Point mutations in a nanobody against a Leptospira PIN domain protein

The target was a PIN domain protein from Leptospira: MKLLVSSDCFRDLMLGNSASRRSVSNAIESLTKKNHIFVLALPSLDTVLAKEPDPLTREIIWNQSKNLFLDFLTIRKEEISLAIRLSASKNLDWKEWLEIATASLADLDGILCTDPKWKEQNLVKILLAQEIDLDGVA

The starting nanobody, numbered sequentially and not by an antibody scheme, was: EVQLVESGGGLVQPGGSLTLSCAASGFSIQIDTMAWYRQAPGKKRELVAYISFLGFKNYMKSVKGRFTISRDNAKNSVYLQMNSLRAEDTAVYYCAAIGPTENSRYWGQGTLVTVSS

Predicted structure:
């Protein structure tokens, strides 16, 4: 299956504390063993690289990202238009609606994330990293 | 106490091979990028190779194809296989743990590799 890694999940993987990085890294390992494939929205990569001033750490983040992700998705006018419409539902914030719109328009199978609030919609399947064990799926 | 302890250095002829080991204690390497650096006399310390916590590797150009970095998280250890050694590979080799927000968080004491006829 092809999964979008949410911006916050990616940030936790690359810049998070030990517990957050371990949780997300374990989920990715388990999903990779079951032949799931990951994509990332390009703004998520830019946001993380912008927060990291050290060139070696930027290189490490990029090296991991280019090997982990099949593709880096752009945000086009179609994603913006759909996200605006979805955001009329106030149960999620703009950022979540934009990523949901991106995943939907790219016909992805789901979003890997860490916050249960993502489940307050049913347009895109949600996988919570903390619910994925080392040998299975949530 | 956090420690990184290198071993496996020594004297070797050009074209020879060595395996360096780095044993970590006092912390788990599972979520760290691990690296090997080296410093020749009178030169700056330079990054030789790293292996990310997801297992992705990178090498400096002069060692690519000759050196292989690997990790064994169950043994809390990192390795550098050095093949086709050259005189310019002579240096003290250091293991390092690189955290997500710092260049290097922990350093080993180093192990000397001498490549000489």
């Amino acid at each position: 299956m092809k999964l979008l890694v949410s911006s916050d999940c990616f940030r936790d993987l690359m810049l998070g504390n030990s517990a957050s990085r371990r949780s997300v890294s374990n989920a990715i390992e388990s999903l990779t063993k079951k032949n799931h494939i990951f994509v990332l929205a390009l703004p998520s990569l830019d946001t993380v690289l912008a927060k990291e001033p050290d060139p070696l750490t930027r290189e490490i983040i990029w090296n991991q990202s280019k090997n982990l992700f099949l593709d880096f998705l752009t945000i086009r006018k179609e994603e913006i238009s759909l996200a605006i419409r979805l955001s009329a539902s106030k149960n999620l914030d703009w950022k979540e609606w934009l990523e949901i719109a991106t995943a939907s328009l790219a016909d992805l199978d789901g979003i890997l994330c860490t916050d249960p609030k993502w489940k307050e919609q049913n347009l895109v399947k949600i996988l919570l990293a903390q619910e994925i064990d080392l040998d299975g799926v949530a | 106490e956090v420690q990184l302890v290198e071993s496996g250095g020594g004297l070797v002829q050009p074209g020879g091979s060595l395996t360096l080991s780095c044993a970590a204690s006092g912390f788990s390497i599972q979520i760290d990028t691990m690296a090997w650096y080296r410093q020749a006399p009178g030169k700056k310390r330079e990054l030789v190779a790293y292996i990310s916590f997801l297992g992705f590797k990178n090498y400096m150009k002069s060692v690519k194809g000759r050196f292989t970095i690997s990790r064994d998280n169950a043994k809390n250890s990192v390795y550098l296989q050095m093949n086709s050694l050259r005189a310019e590979d002579t240096a003290v080799y250091y293991c390092a743990a690189i955290g997500p927000t710092e260049n290097s968080r922990y350093w080993g004491q180093g192990t000397l590799v001498t490549v000489s006829s």

All structures and effects here came from comparing computed models of the complex, and none was measured.

The first mutant carried T33->S in the binder's CDR1, and against the target it was predicted to perform far worse than the starting design. T33 had rested against the target's I60, and with serine there the model could no longer place the nanobody reliably. Serine keeps the hydroxyl and lacks only the methyl, so that small hydrophobic contact probably mattered. The start remained the incumbent.

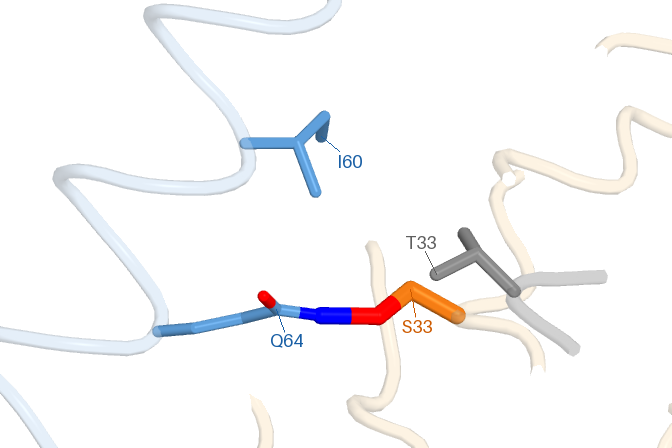
The T33->S site with target I60 and Q64, showing the old side chain in gray, the new one in orange and the target's residues in blue. Throughout, dashed lines are the polar contacts of just the one model drawn; the text goes by what most predictions agree on, which may be fewer bonds.

As for S28->T, also in CDR1, the binder ended up with about the same predicted binding as before. S28 had only grazed the target's R22, whereas threonine hydrogen-bonded to it. Such a bond competes with water and may have been worth little. The mutation was not kept.

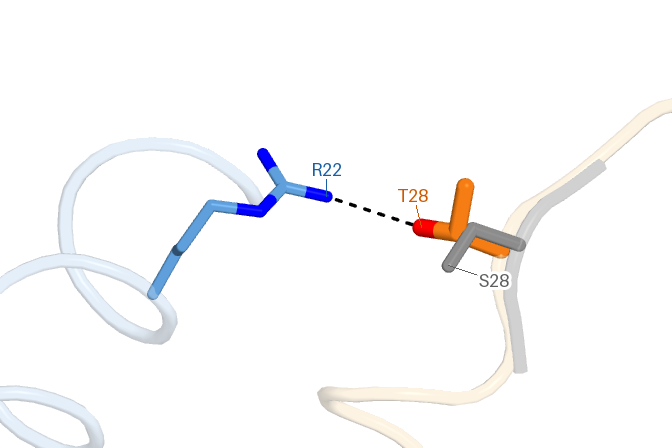
S28->T beside target R22.

Once Q30->S was introduced in the same loop, the modelled interaction stayed about as strong. Glutamine had lain against the target's R22 and hydrogen-bonded to both R22 and N26, while the shorter serine hardly reached R22. Those polar contacts looked useful but were apparently dispensable. The incumbent kept Q30.

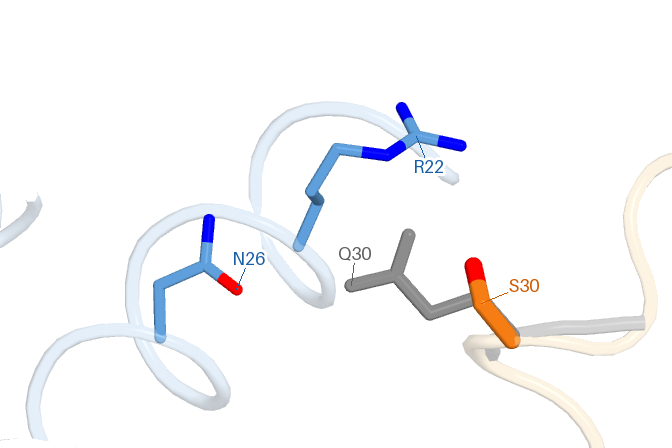
Q30->S with target R22 and N26.

For F56->T in CDR2, the model reported severely impaired binding. The phenyl ring had packed against Q64 and N67 on a target helix, and the mutant had no trustworthy docked position. A flat ring can cover side-chain amides in a way that a small branched residue cannot, which may be why F56 was needed.

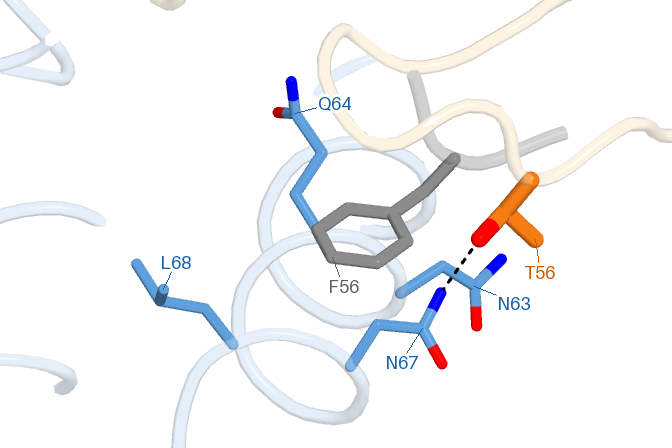
F56->T with target N63, Q64, N67 and L68.

Next to the incumbent, the F53->Y mutant in CDR2 was predicted to bind better. Phenylalanine had packed against the target's L13 and Q64. Tyrosine still lay against Q64, also met target R21, and hydrogen-bonded to the backbone of L13. The binder's neighbouring L54 gained packing with target L13 and a backbone hydrogen bond to Q64. The added hydroxyl seemed to anchor the ring and seat the loop more snugly, and this mutant became the incumbent.

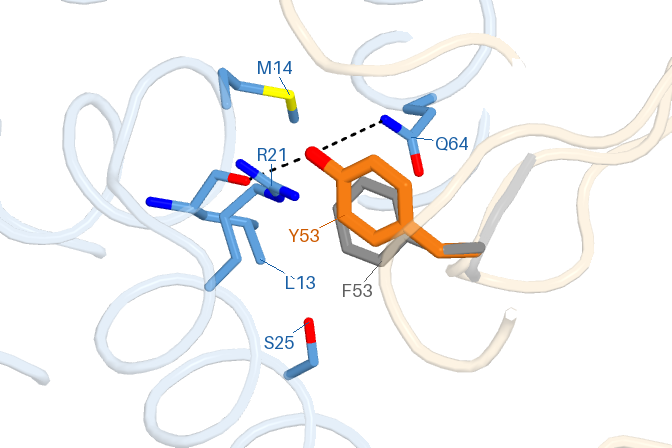
F53->Y among target L13, M14, R21, S25 and Q64.

With Y50->S, again in CDR2, predicted binding deteriorated sharply relative to the incumbent. Y50 had stretched across the target's E59, I60 and N63, and without it no dependable complex emerged. Serine retains a hydroxyl but presumably could not replace the ring's broad coverage of the helix, so Y50 stayed.

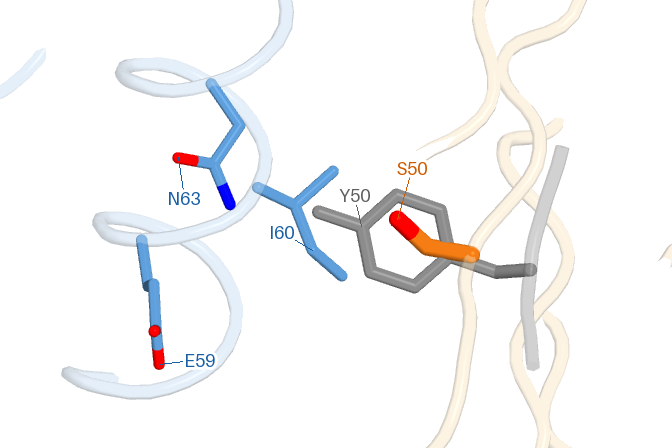
Y50->S with target E59, I60 and N63.

Against the target, the Y53->H form performed worse in the model than the incumbent. Histidine hydrogen-bonded to the target's S25 and Q64 but gave up tyrosine's bond to the L13 backbone and its packing against R21 and Q64. The binder's L54 also lost its backbone bond to Q64, although framework L47 picked up contact with target L56. The new contacts apparently did not make up for a smaller ring with less reach, and tyrosine was retained.

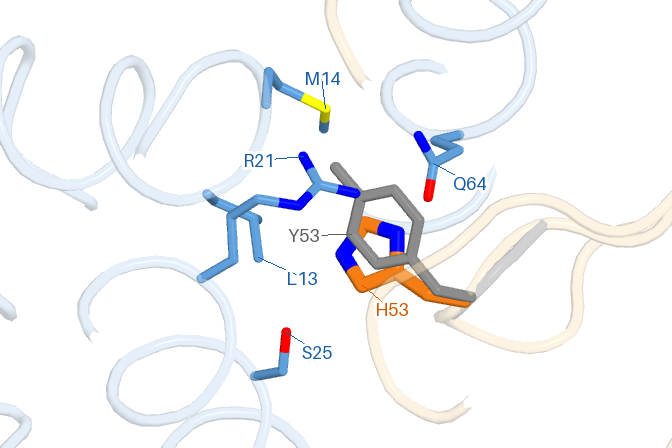
Y53->H among target L13, M14, R21, S25 and Q64.

As for E102->F in CDR3, the nanobody was predicted to bind better. The glutamate had sat near the target's D54, an acid facing an acid, while phenylalanine made no lasting contact with the target. The benefit therefore probably came from relieving repulsion, though the rest of the interface shifted too. Binder Y50 gained a hydrogen bond to target N63 and binder P100 gained packing with target N17, while binder D32 lost its salt bridge to target R21 and binder I98 left target I60. F102 joined Y53 in the incumbent.

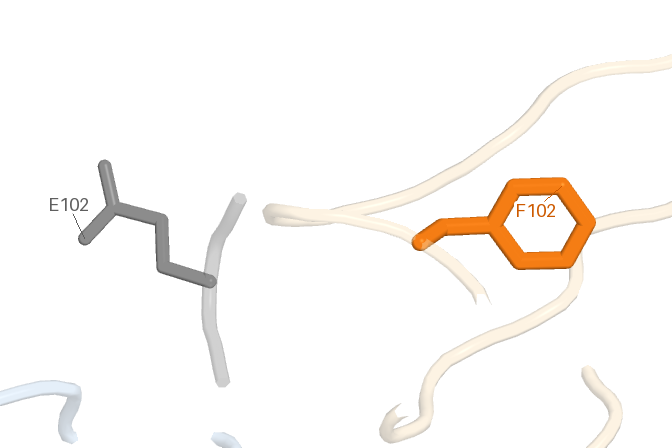
E102->F, with the old binder superposed on the new pose and no target residue near enough to draw.

Once K57->T was introduced in CDR2, the computed strength of the interaction was essentially unaltered. Lysine had just brushed the target's N63, and the threonine mutant formed a backbone hydrogen bond with it. A main-chain bond need not depend on the side chain, which may explain the indifference. K57 was kept.

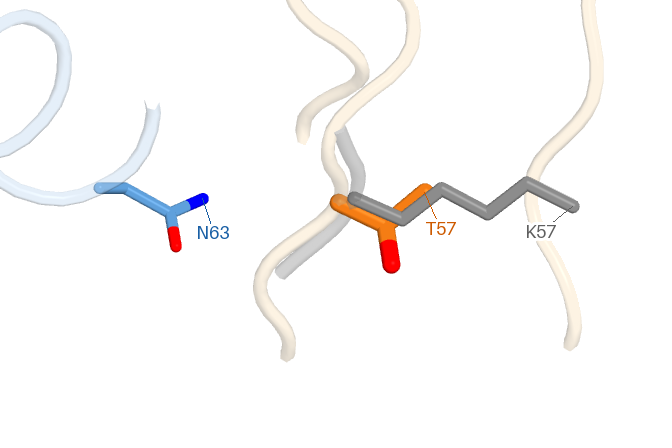
K57->T beside target N63.

For T101->R in CDR3, the model returned much the same binding as for the incumbent. Threonine had made only glancing contact with the target's S18, and arginine brought a positive charge near target R22. That might have been costly, but a long, flexible side chain can perhaps turn its charge toward solvent. The mutation was not carried forward.

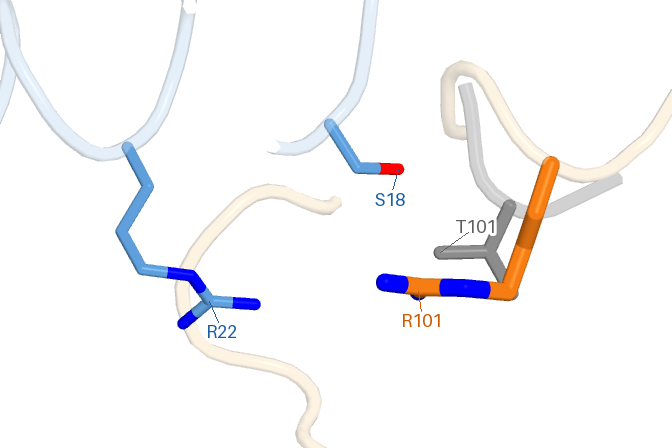
T101->R with target S18 and R22.

Compared with the incumbent, the T101->E mutant was expected to bind better. Glutamate turned threonine's marginal contact with the target's S18 into a hydrogen bond. A carboxylate is a good acceptor for a serine hydroxyl, and its charge may also have suited a target helix bearing R21 and R22. The incumbent now carried Y53, E101 and F102.

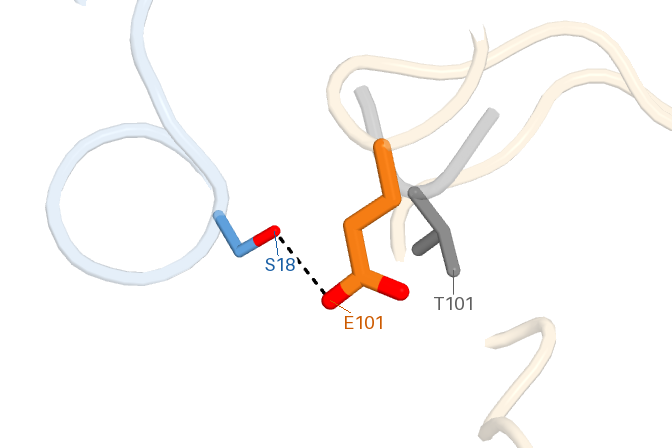
T101->E beside target S18.

With Y53->K, predicted binding fell far below that of the incumbent. Tyrosine had been packing against the target's R21 and Q64 and hydrogen-bonding to both Q64 and the L13 backbone, whereas the lysine mutant found no convincing binding mode. Losing the ring and placing a positive charge by R21 could both have contributed, and the mutation was dropped.

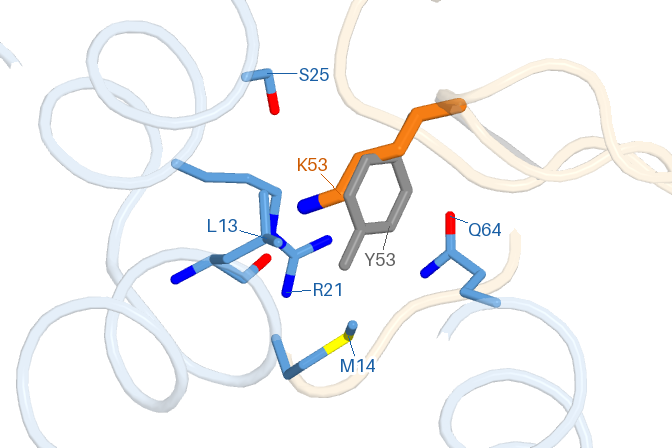
Y53->K, superposed on the earlier design's pose, with target L13, M14, R21, S25 and Q64.

Against the target, the Y53->F reversion was modelled as performing worse than the incumbent. Phenylalanine packed against the target's L13, R21 and Q64 but could not make tyrosine's hydrogen bonds, and the binder's Y50 lost contact with target L56. Since the side chains differ only by a hydroxyl, this pointed again to that group's value, now with a different CDR3. Y53 stayed.

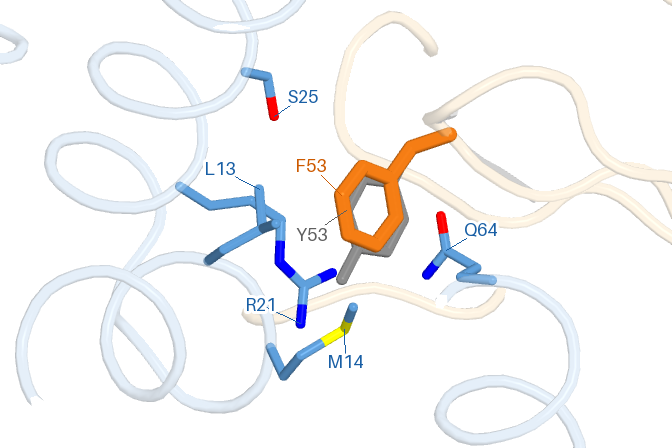
Y53->F among target L13, M14, R21, S25 and Q64.

As for I31->W in CDR1, the binder ended up with weaker predicted binding. Tryptophan preserved isoleucine's packing with the target's S18, R21 and R22 and the backbone bond to R21, and even reached S25. However, the binder's Q30 lost its hydrogen bonds to target R22 and N26. Q30->S had shed those bonds without penalty, so their loss was more likely a sign of the bulky indole displacing the loop than the cause of the decline. I31 was retained.

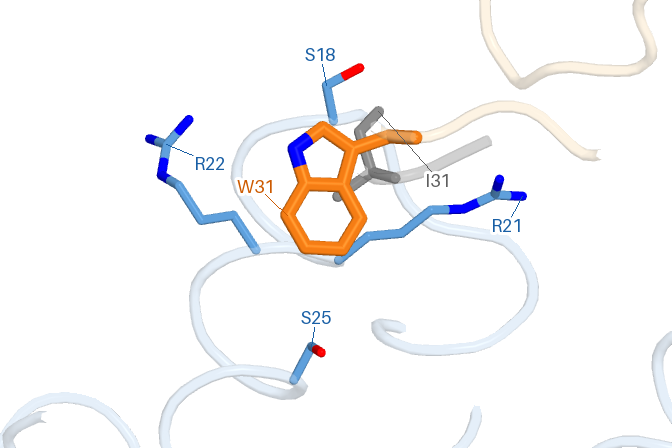
I31->W with target S18, R21, R22 and S25.

Once G99->A was introduced in CDR3, the predicted interaction weakened greatly. Glycine had scarcely touched the target's R21, and alanine had no consistent contact, so direct contacts did not explain the result. The binder's adjacent P100 came away from target N17 and S18, and new salt bridges from binder D32 and E101 to target R21 did not compensate. The loop may have needed a backbone conformation or a tight fit that only glycine allows. The incumbent stood.

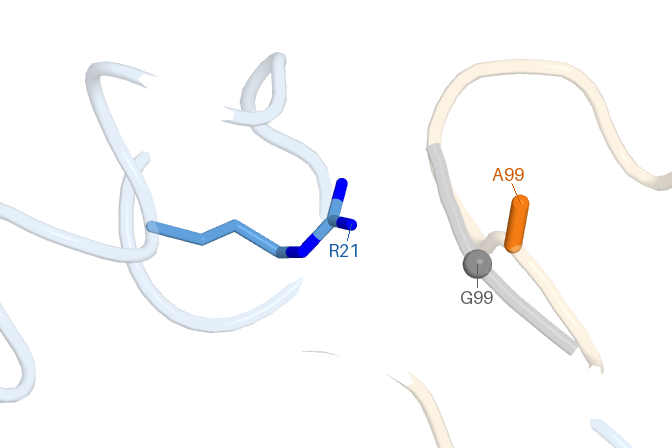
G99->A beside target R21.

The best design overall combined F53->Y, T101->E and E102->F, and was predicted to bind far better than the start, with a confidently modelled interface. Its sequence was: EVQLVESGGGLVQPGGSLTLSCAASGFSIQIDTMAWYRQAPGKKRELVAYISYLGFKNYMKSVKGRFTISRDNAKNSVYLQMNSLRAEDTAVYYCAAIGPEFNSRYWGQGTLVTVSS

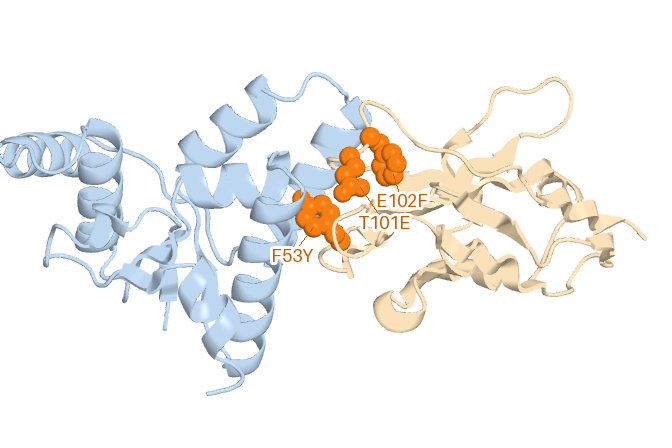
The whole final complex, with the target in pale blue, the binder in pale orange and the side chains that differ from the start as orange spheres.

Taken together, the predictions favored a binder that laid the aromatic rings of Y50, Y53 and F56 along the target helix spanning L56 to N67, with the binder's T33 against target I60. Shrinking binder T33, Y50 or F56 was very costly. At position 53, tyrosine outdid phenylalanine, histidine and especially lysine, probably because it both packed and reached the target's L13 backbone.

Around target N17 to R22, the models preferred isoleucine to tryptophan at binder position 31, and glycine at 99, which seemed to let P100 lie against the surface. Charge depended on placement: glutamate helped at binder position 101, by target S18, but was better removed from 102, near target D54. Binder positions 28, 30 and 57 tolerated the small polar residues tried. The predictions argued chiefly against giving up close packing or crowding the loops, even where new hydrogen bonds or salt bridges appeared in return.